Biochemist: What surface of the target does this antibody Fv cover?

Structural biologist: It covers a strand face, a neighboring helix and the glycine-rich C-terminal tail of ThiS, a thiamine biosynthesis protein from Termititenax. All structures and outcomes here are computed, not measured.

Biochemist: The target sequence is: MKITLNGQPQEIADGLNIQSLIEQLNLTSQALVVEYNDTILQQEDWPKTVLSENDRLELIKFCGGG

The starting design is: VH: EVQLVESGGGLVQPGGSLRLSCAASGFNFRKYLIHWVRQAPGKGLEWVASILPLINSPSYADSVKGRFTISADTSKNTAYLQMNSLRAEDTAVYYCARQKMRGVRYDGSDISYGADYWGQGTLVTVSS VL: DIQMTQSPSSLSASVGDRVTITCRASQSIGNDLAWYQQKPGKAPKLLIYSASSLESGVPSRFSGSRSGTDFTLTISSLQPEDFATYYCQQDYSVSWTFGQGTKVEIK

Predicted complex (target, then binder):
């Protein structure tokens, strides 16, 4: 399926939730802000939020550290 | 067109207070980091404070923690720097600058953007 | 804090010269470095972000590179309008630090 990730079109696997996408990107140790379709998601909602076709997702780091 | 306009600078005695304003226009204010950076006369650049208005998340340099407060009013597209307990070493031109948020690419990498627009600066003089 | 050590503190060069300014980070910062130009009485202007990416509207004679914790700003052919002070800045941590600046004077 296709989503928009930080303003760029991106093909992703069907059935991913936001938590599993963050894990796939190796970002689980990061302080992140997640904006999903213009709504800031709290971390407890990440595993509950399954990505759909044409979703807009912004994954934002506060700093460069890993 | 992008604009950042600082105001509120002036002469103040040690121990006094000033409130600086950074009025923004021409971009999505809530989605840019806003920074205050100062430059003492004849000296280099020193970061002071930052805020991401989207989540109201401030950060401060150690030299100003407990004395300065950064805030943002998204309804007015304006950031503020409340400066209390001012000292002579706070004398500087104060700039506000914007920076795009650090986004993550699908390979897990990110882009560190620079501060691509700066205001003209406002002078703060702390003197007896 | 991450210290940014910039060298030289000043230099003089002729129009057309290749100019190199260096900046060393006290720890690994990846590519999280920007270069700014500042002319007297003006705000800083962004030249380079992410170590090597040229900001829109900046002349192509400016370039940036990284080797480990060493970063370089190069002006391939110095122009009279390049008289300015140059600063590096790390953006790896939320607490920014700048190098002390390099003043470039045109002979």
């Amino acid at each position: 399926m296709k989503i928009t990730l930080n303003g760029q079109p991106q093909e992703i696997a069907d059935g991913l939730n936001i938590q599993s996408l963050i894990e796939q990107l190796n970002l689980t140790s990061q302080a992140l802000v997640v904006e999903y379709n213009d709504t800031i998601l709290q971390q407890e909602d990440w595993p509950k939020t399954v990505l759909s076709e044409n979703d807009r997702l912004e994954l934002i780091k506060f700093c460069g550290g890993g | 067109e992008v604009q950042l306009v600082e105001s509120g600078g002036g002469l103040v005695q040690p121990g006094g207070s000033l409130r600086l304003s950074c009025a923004a226009s021409g971009f999505n204010f809530r989605k840019y980091l806003i920074h205050w950076v100062r430059q003492a006369p004849g000296k280099g650049l020193e970061w002071v404070a930052s805020i991401l208005p989207l989540i109201n998340s401030p950060s401060y340099a150690d030299s100003v923690k407990g004395r300065f407060t950064i805030s943002a009013d998204t309804s007015k597209n304006t950031a503020y720097l409340q400066m209390n307990s001012l000292r002579a070493e706070d004398t500087a031109v104060y700039y506000c600058a914007r920076q795009k948020m650090r986004g993550v690419r699908y390979d897990g990498s990110d882009i560190s953007y620079g501060a691509d627009y700066w205001g003209q600066g406002t002078l703060v003089t702390v003197s007896s | 804090d991450i210290q940014m050590t910039q060298s030289p503190s000043s230099l003089s060069a002729s129009v057309g010269d290749r100019v190199t300014i260096t900046c060393r980070a006290s720890q690994s910062i990846g590519n999280d470095l920007a270069w700014y130009q500042q002319k007297p009485g003006k705000a800083p202007k962004l030249l380079i972000y992410s170590a090597s990416s040229l900001e829109s509207g900046v002349p192509s004679r400016f370039s940036g590179s990284r080797s480990g914790t060493d970063f370089t700003l190069t002006i391939s052919s110095l122009q009279p309008e390049d008289f300015a002070t140059y600063y590096c800045q790390q953006d790896y941590s939320v607490s920014w630090t700048f190098g002390q600046g390099t003043k470039v004077e045109i002979k």

Numbering runs sequentially along each chain. Residues called heavy or light are the binder's, and the rest are the target's.

Is binding predicted to improve with heavy Leu52→Phe/Arg102→Ser plus light Tyr92→Asp/Ser93→Glu?

Structural biologist: No, it worsens, and no reliable pose emerges. In the baseline, heavy Leu52 in CDR-H2 rests on Phe62, heavy Arg102 in CDR-H3 lies along Lys61, Cys63 and Gly64, and light Tyr92 in CDR-L3 covers Gly64 and Gly65. Shorter side chains may leave that tail unsupported.

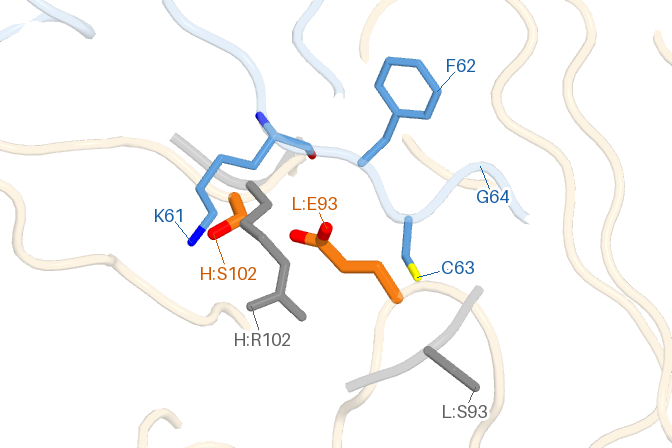
Heavy Arg102→Ser and light Ser93→Glu near target Lys61 to Gly64, with old side chains gray, new ones orange and target residues blue. These views use one predicted model apiece and draw its polar contacts as dashes; the text goes by what most predictions agree on, which may be fewer bonds.

Biochemist: Is heavy Arg102→Gly/Arg105→Glu plus light Tyr92→Pro/Ser93→Tyr a tighter or looser binder?

Structural biologist: Looser, by prediction, again without a dependable pose. Heavy Arg102 and light Tyr92 normally form backbone hydrogen bonds with Lys61 and Gly64. Glycine adds flexibility and proline restricts the backbone, so either could disturb that pairing.

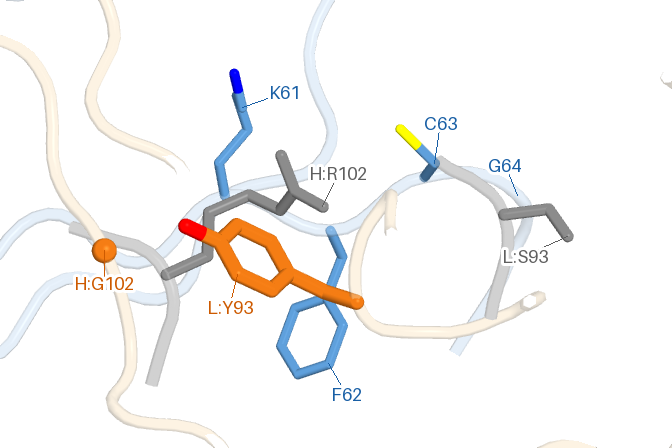
Heavy Arg102→Gly and light Ser93→Tyr near target Lys61 to Gly64.

Biochemist: Is heavy Lys31→Arg/Leu33→Glu/Gly103→Glu/Asp110→His a weaker or stronger partner?

Structural biologist: Much stronger in the model, and it becomes the baseline. Heavy Arg31 in CDR-H1 preserves the salt bridges to Glu35 and Glu58, heavy Glu33 now grazes Lys61 and Phe62, and heavy Arg102 gains a hydrogen bond to the Phe62 backbone. Heavy Glu103 meets Asn6 but sits near like-charged Glu58, while position 110 on the heavy chain trades its Lys61 salt bridge for contact with Gly64. These mixed changes don't readily explain so large a gain.

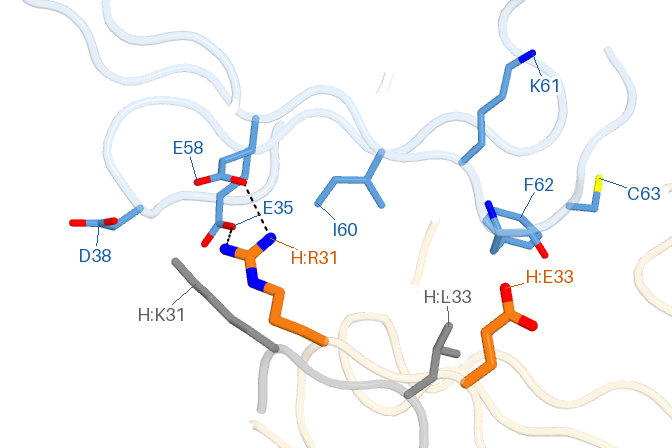
Heavy Lys31→Arg/Leu33→Glu with target Glu35, Glu58, Lys61 and Phe62.

Biochemist: Does heavy Arg105→Ser plus light Val94→Arg weaken binding?

Structural biologist: No, predicted binding strengthens, so both swaps carry forward. Light Arg94 lies against Phe62 as valine did, and its long, charged side chain may suit an aromatic ring. Heavy Ser105 stays peripheral. Heavy Arg31 adds contact with Ile60 and heavy His110 with Lys61, though the new Phe62 hydrogen bond disappears.

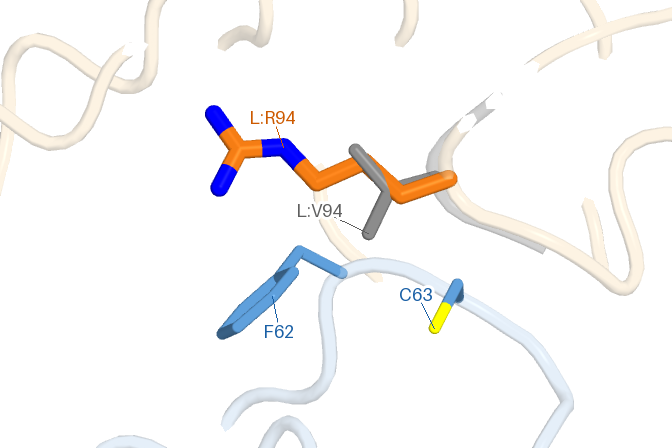
Light Val94→Arg beside target Phe62 and Cys63.

Biochemist: Does it bind better with heavy Arg102→Lys/Glu103→Pro/Val104→Ile/Tyr106→Phe?

Structural biologist: No, the prediction is far worse. In CDR-H3, heavy Ile104 keeps the backbone bonds to Asn6 and Leu59, but heavy Lys102 loses Cys63, and heavy Phe106 lacks the hydroxyl that bonded to Gln24. Light Tyr92 also loses its Gly64 hydrogen bond. The lost polar contacts may matter most.

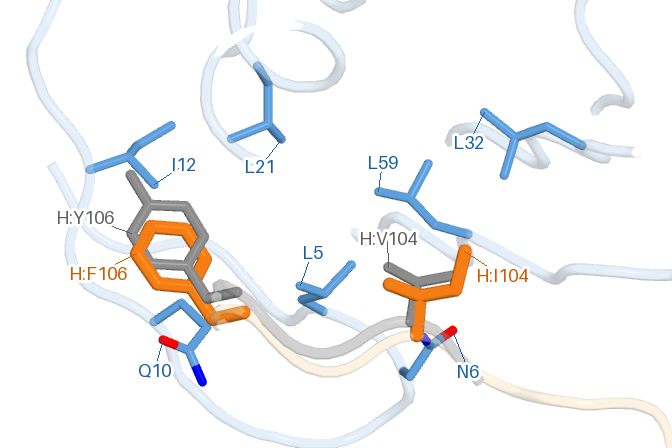
Heavy Val104→Ile/Tyr106→Phe among target Leu5, Asn6, Gln10, Ile12 and Leu59.

Biochemist: Tighter or looser with heavy Arg31→Leu/Leu54→Phe/Asp107→Tyr?

Structural biologist: Far looser as modelled, with no settled placement. Leucine cannot replace heavy Arg31's salt bridges to Glu35 and Glu58, a plausible cause. The other swaps add bulk where heavy Leu54 meets Ile40 and heavy Asp107 skims Leu25.

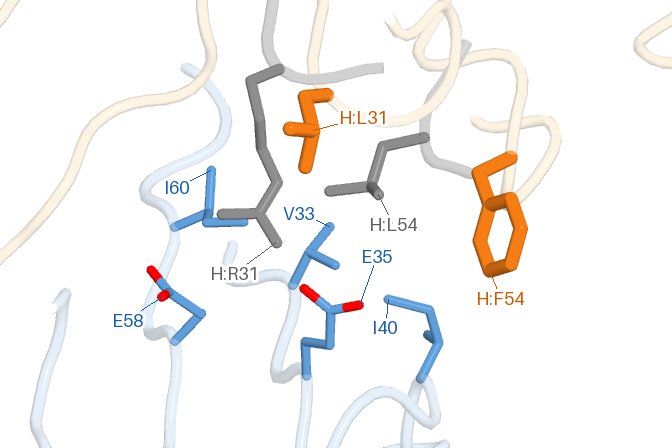
Heavy Arg31→Leu/Leu54→Phe near target Glu35, Ile40, Glu58 and Ile60.

Biochemist: Does heavy Arg30→Ser/Leu52→Thr plus light Asp91→Ile make a weaker or stronger partner?

Structural biologist: A much weaker one, the model suggests. Heavy Ser30 gives up the Glu35 salt bridge, and heavy Thr52 still meets Phe62 but offers less hydrophobic surface. Light Ile91 only brushes Cys63, and neighboring light Tyr92 loses a backbone bond to Gly65. The cost could be shared.

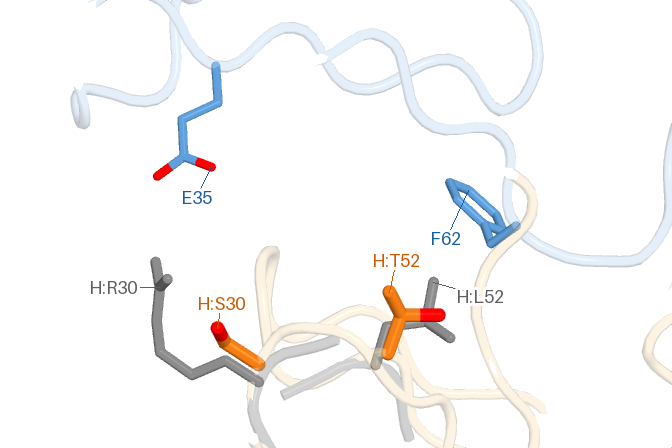
Heavy Arg30→Ser/Leu52→Thr with target Glu35 and Phe62.

Biochemist: Is binding weakened by heavy Leu52→Ser/Tyr106→Arg plus light Ser93→Gln?

Structural biologist: Yes, greatly in the prediction, and the pose becomes uncertain. Heavy Tyr106 normally nestles among Leu5, Gln10, Ile12 and Leu21, a largely hydrophobic patch that probably suits a charge poorly. Serine also removes heavy Leu52's nonpolar cover for Phe62.

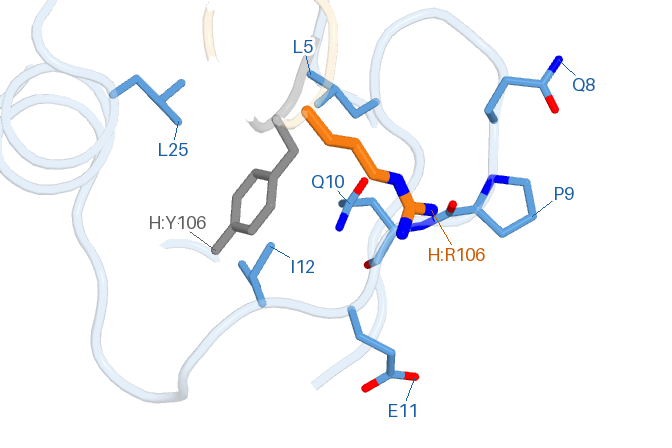
Heavy Tyr106→Arg, overlaid on the earlier design's pose, near target Leu5, Gln10, Ile12 and Leu25.

Biochemist: Does heavy Ile55→Val/Tyr106→Phe plus light Glu55→Gln improve binding?

Structural biologist: No, computed binding is far worse. Heavy Val55 keeps its Val33 contact, and light position 55 is off the interface either way. Heavy Phe106 loses Leu21 and the Gln24 hydrogen bond. That points toward the tyrosine hydroxyl, without isolating it.

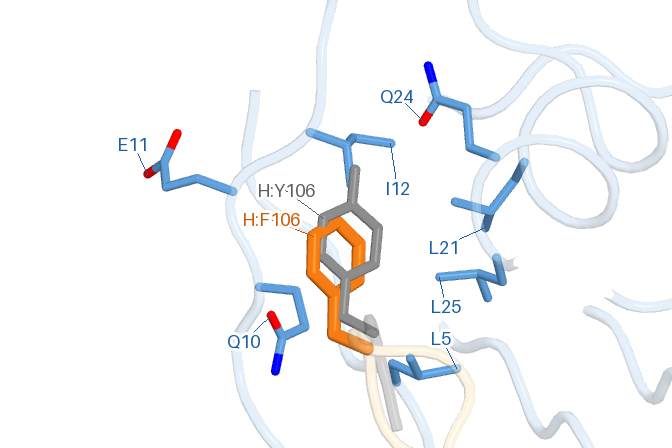
Heavy Tyr106→Phe among target Leu5, Gln10, Ile12, Leu21 and Gln24.

Biochemist: Against the baseline, is heavy Arg30→Leu/Ile55→Val/Glu103→Lys plus light Arg94→Gln tighter or looser?

Structural biologist: It is predicted to be looser. Heavy Lys103 turns the like-charge pairing with Glu58 into a salt bridge, but heavy Leu30 loses the one to Glu35. Light Gln94 hardly reaches Phe62, and heavy Met101 leaves that ring, although heavy Val55 and Ser57 move onto it. The better charge match apparently doesn't offset the losses.

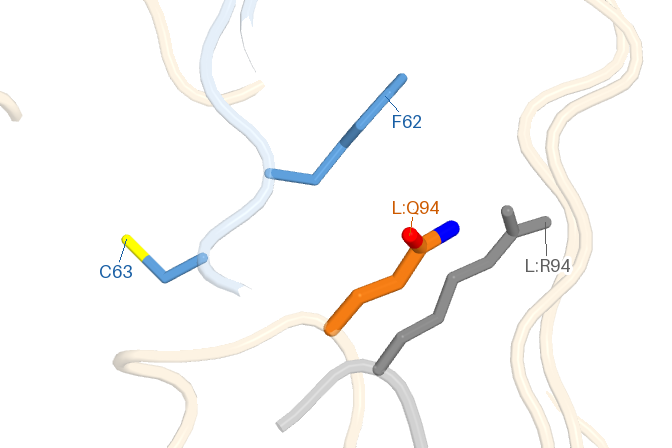
Light Arg94→Gln beside target Phe62 and Cys63.

Biochemist: Weaker or stronger with heavy Arg102→Asn/Tyr106→Arg/Asp107→Asn?

Structural biologist: Much weaker, it appears from the model, which finds no convincing pose. Arginine again replaces the aromatic ring facing Leu5 and Ile12, while asparagine may be too short to follow Lys61 and Cys63 as heavy Arg102 does.

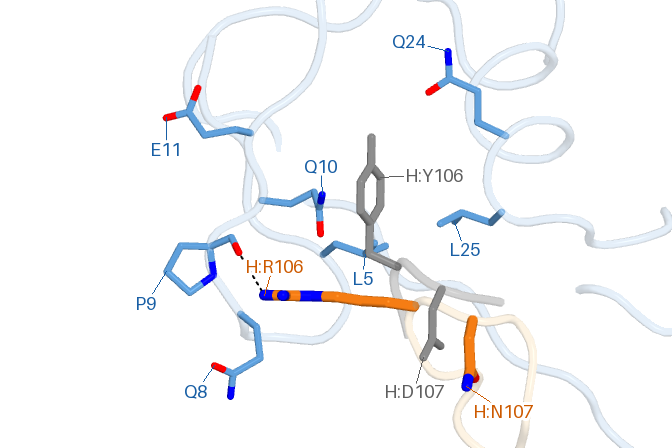
Heavy Tyr106→Arg/Asp107→Asn near target Leu5, Gln10, Gln24 and Leu25.

Biochemist: Does heavy Gly108→Trp plus light Tyr92→Ser make it a weaker binder?

Structural biologist: Yes, far weaker by prediction, with no trustworthy pose. Heavy Gly108 lies near Leu25 and Leu27, where tryptophan may not fit. Serine could keep light Tyr92's backbone bonds, but it has no ring to lay over Gly64 and Gly65.

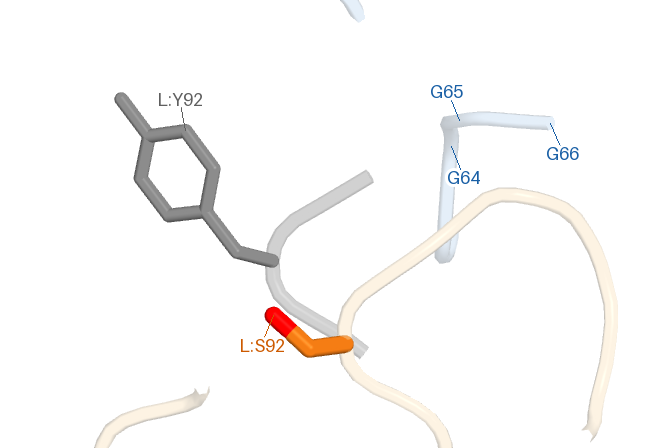
Light Tyr92→Ser beside target Gly64, Gly65 and Gly66.

Biochemist: Is binding better with heavy Glu103→Val plus light Asp91→Tyr/Arg94→Tyr?

Structural biologist: No, it is modelled as far worse. Heavy Val103 removes the like charge near Glu58, and light Tyr94 keeps Phe62 while bonding to the Cys63 backbone. However, light Tyr91 makes no lasting contact, light Tyr92 loses its Gly65 bond, and heavy Arg102 stops packing against Lys61. The added rings may displace the tail.

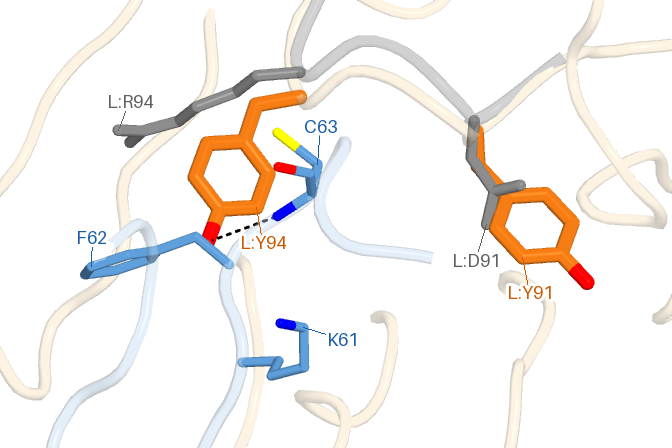
Light Asp91→Tyr/Arg94→Tyr near target Lys61 to Cys63, with the old binder overlaid on the new pose.

Biochemist: Is the heavy Met101→Leu/Ile111→Pro variant tighter or looser?

Structural biologist: Tighter, as computed, and it is the new baseline. Heavy Leu101 keeps Ile60 but releases Phe62, which heavy Ile55 picks up. Heavy His110 bonds to the Gly65 backbone as light Tyr92 lets go of it. Heavy Pro111 stays off the target, so any benefit might come from stiffening CDR-H3.

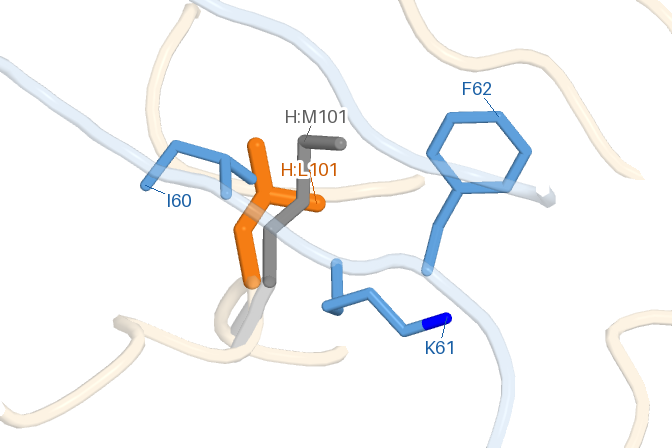
Heavy Met101→Leu beside target Ile60, Lys61 and Phe62.

Biochemist: Is heavy Asn28→Asp plus light Asp32→Thr a weaker or stronger partner?

Structural biologist: Much weaker in the prediction, and the contacts don't explain it. In CDR-L1, light position 32 goes from grazing Gly64 to resting on Gly65, and heavy His110 adds Gly66. Heavy position 28 has no stable contact before or after.

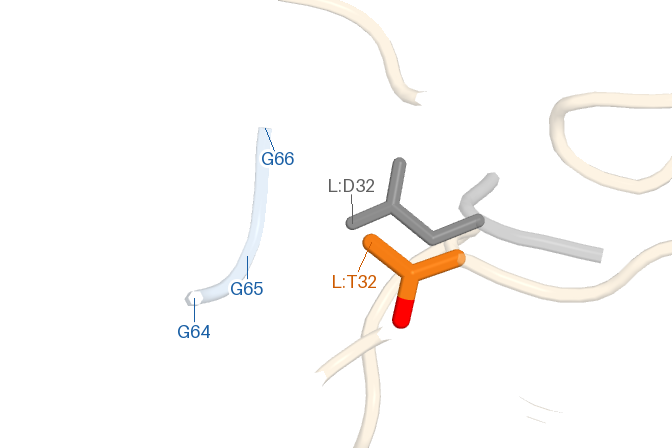
Light Asp32→Thr beside target Gly64, Gly65 and Gly66.

Biochemist: Does heavy Arg31→Leu/Leu52→Val/His110→Trp plus light Ser93→Trp weaken it?

Structural biologist: Yes, predicted binding falls sharply, and no pose is credible. Leucine cannot make heavy Arg31's salt bridge to Glu58, and valine offers Phe62 less reach. Tryptophans may crowd the tail, where heavy His110 meets Lys61 and Gly65 and light Ser93 skirts Cys63.

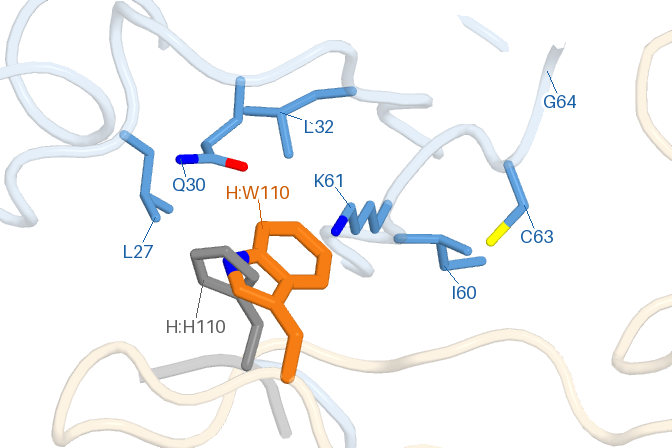
Heavy His110→Trp near target Ile60, Lys61, Cys63 and Gly64.

Biochemist: Does it bind better with light Asp32→Thr/Ser95→Pro/Trp96→Leu?

Structural biologist: Yes, the prediction improves, and these swaps are kept. Light Leu96 reaches Cys63, which tryptophan did not, and heavy Glu33 settles against Phe62 and Cys63, bonding to the latter's backbone. The smaller side chain may make room, while light Pro95, off the target, may shape the loop. The gain comes despite losses that include heavy Arg30's salt bridge. Light Thr32, now just touching Gly66, is tolerated here, which casts suspicion on heavy Asn28→Asp in the earlier variant.

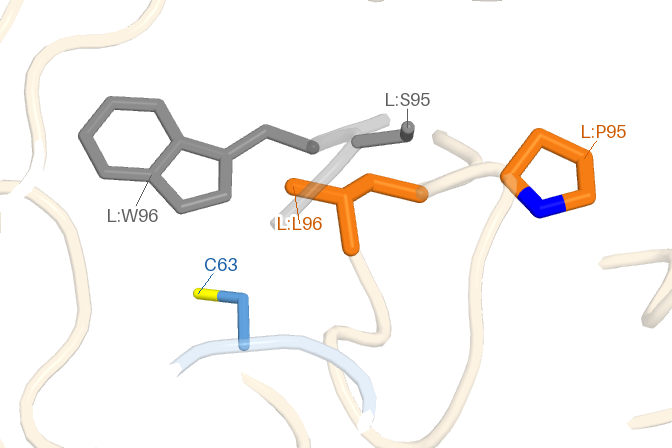
Light Ser95→Pro/Trp96→Leu near target Cys63.

Biochemist: Which design is best overall?

Structural biologist: That one, with a confidently modelled interface and predicted binding far better than the start. Its sequence is: VH: EVQLVESGGGLVQPGGSLRLSCAASGFNFRRYEIHWVRQAPGKGLEWVASILPLINSPSYADSVKGRFTISADTSKNTAYLQMNSLRAEDTAVYYCARQKLREVSYDGSHPSYGADYWGQGTLVTVSS VL: DIQMTQSPSSLSASVGDRVTITCRASQSIGNTLAWYQQKPGKAPKLLIYSASSLESGVPSRFSGSRSGTDFTLTISSLQPEDFATYYCQQDYSRPLTFGQGTKVEIK

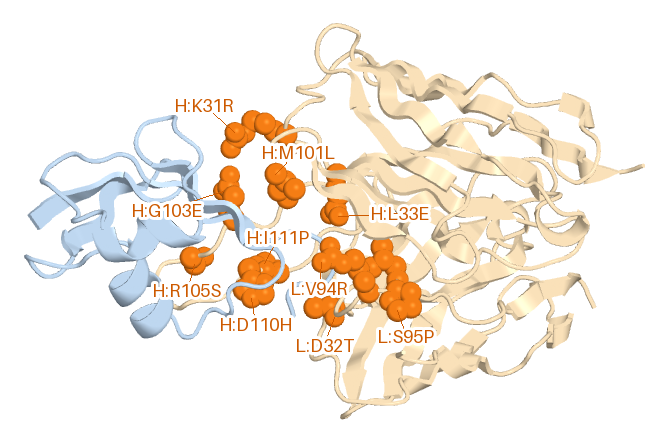
The final complex, with the target pale blue, the binder pale orange and side chains that differ from the start as orange spheres.

Biochemist: So what does this target want from a binder?

Structural biologist: The predictions favor a positive side chain at heavy 31 for Glu35 and Glu58, and tyrosine at heavy 106, with its ring on Leu5 and Ile12 and its hydroxyl toward Gln24. Heavy Arg102 and Val104 pair their backbones with Lys61 and Leu59, while aliphatic side chains at heavy 52, 54, 55 and 101 cover Phe62, Ile40, Val33 and Ile60. For the tail, they favor heavy Glu33 and light Arg94 bonding to the Cys63 backbone, light Leu96 beside it, and light Asp91 and Tyr92 pairing with the glycines.

Since the swaps come in groups, the cautions are inferences. Avoid removing the charge at heavy 31, replacing heavy Tyr106, Arg102 or Leu52, stripping the ring from light 92, or crowding the tail with extra aromatics.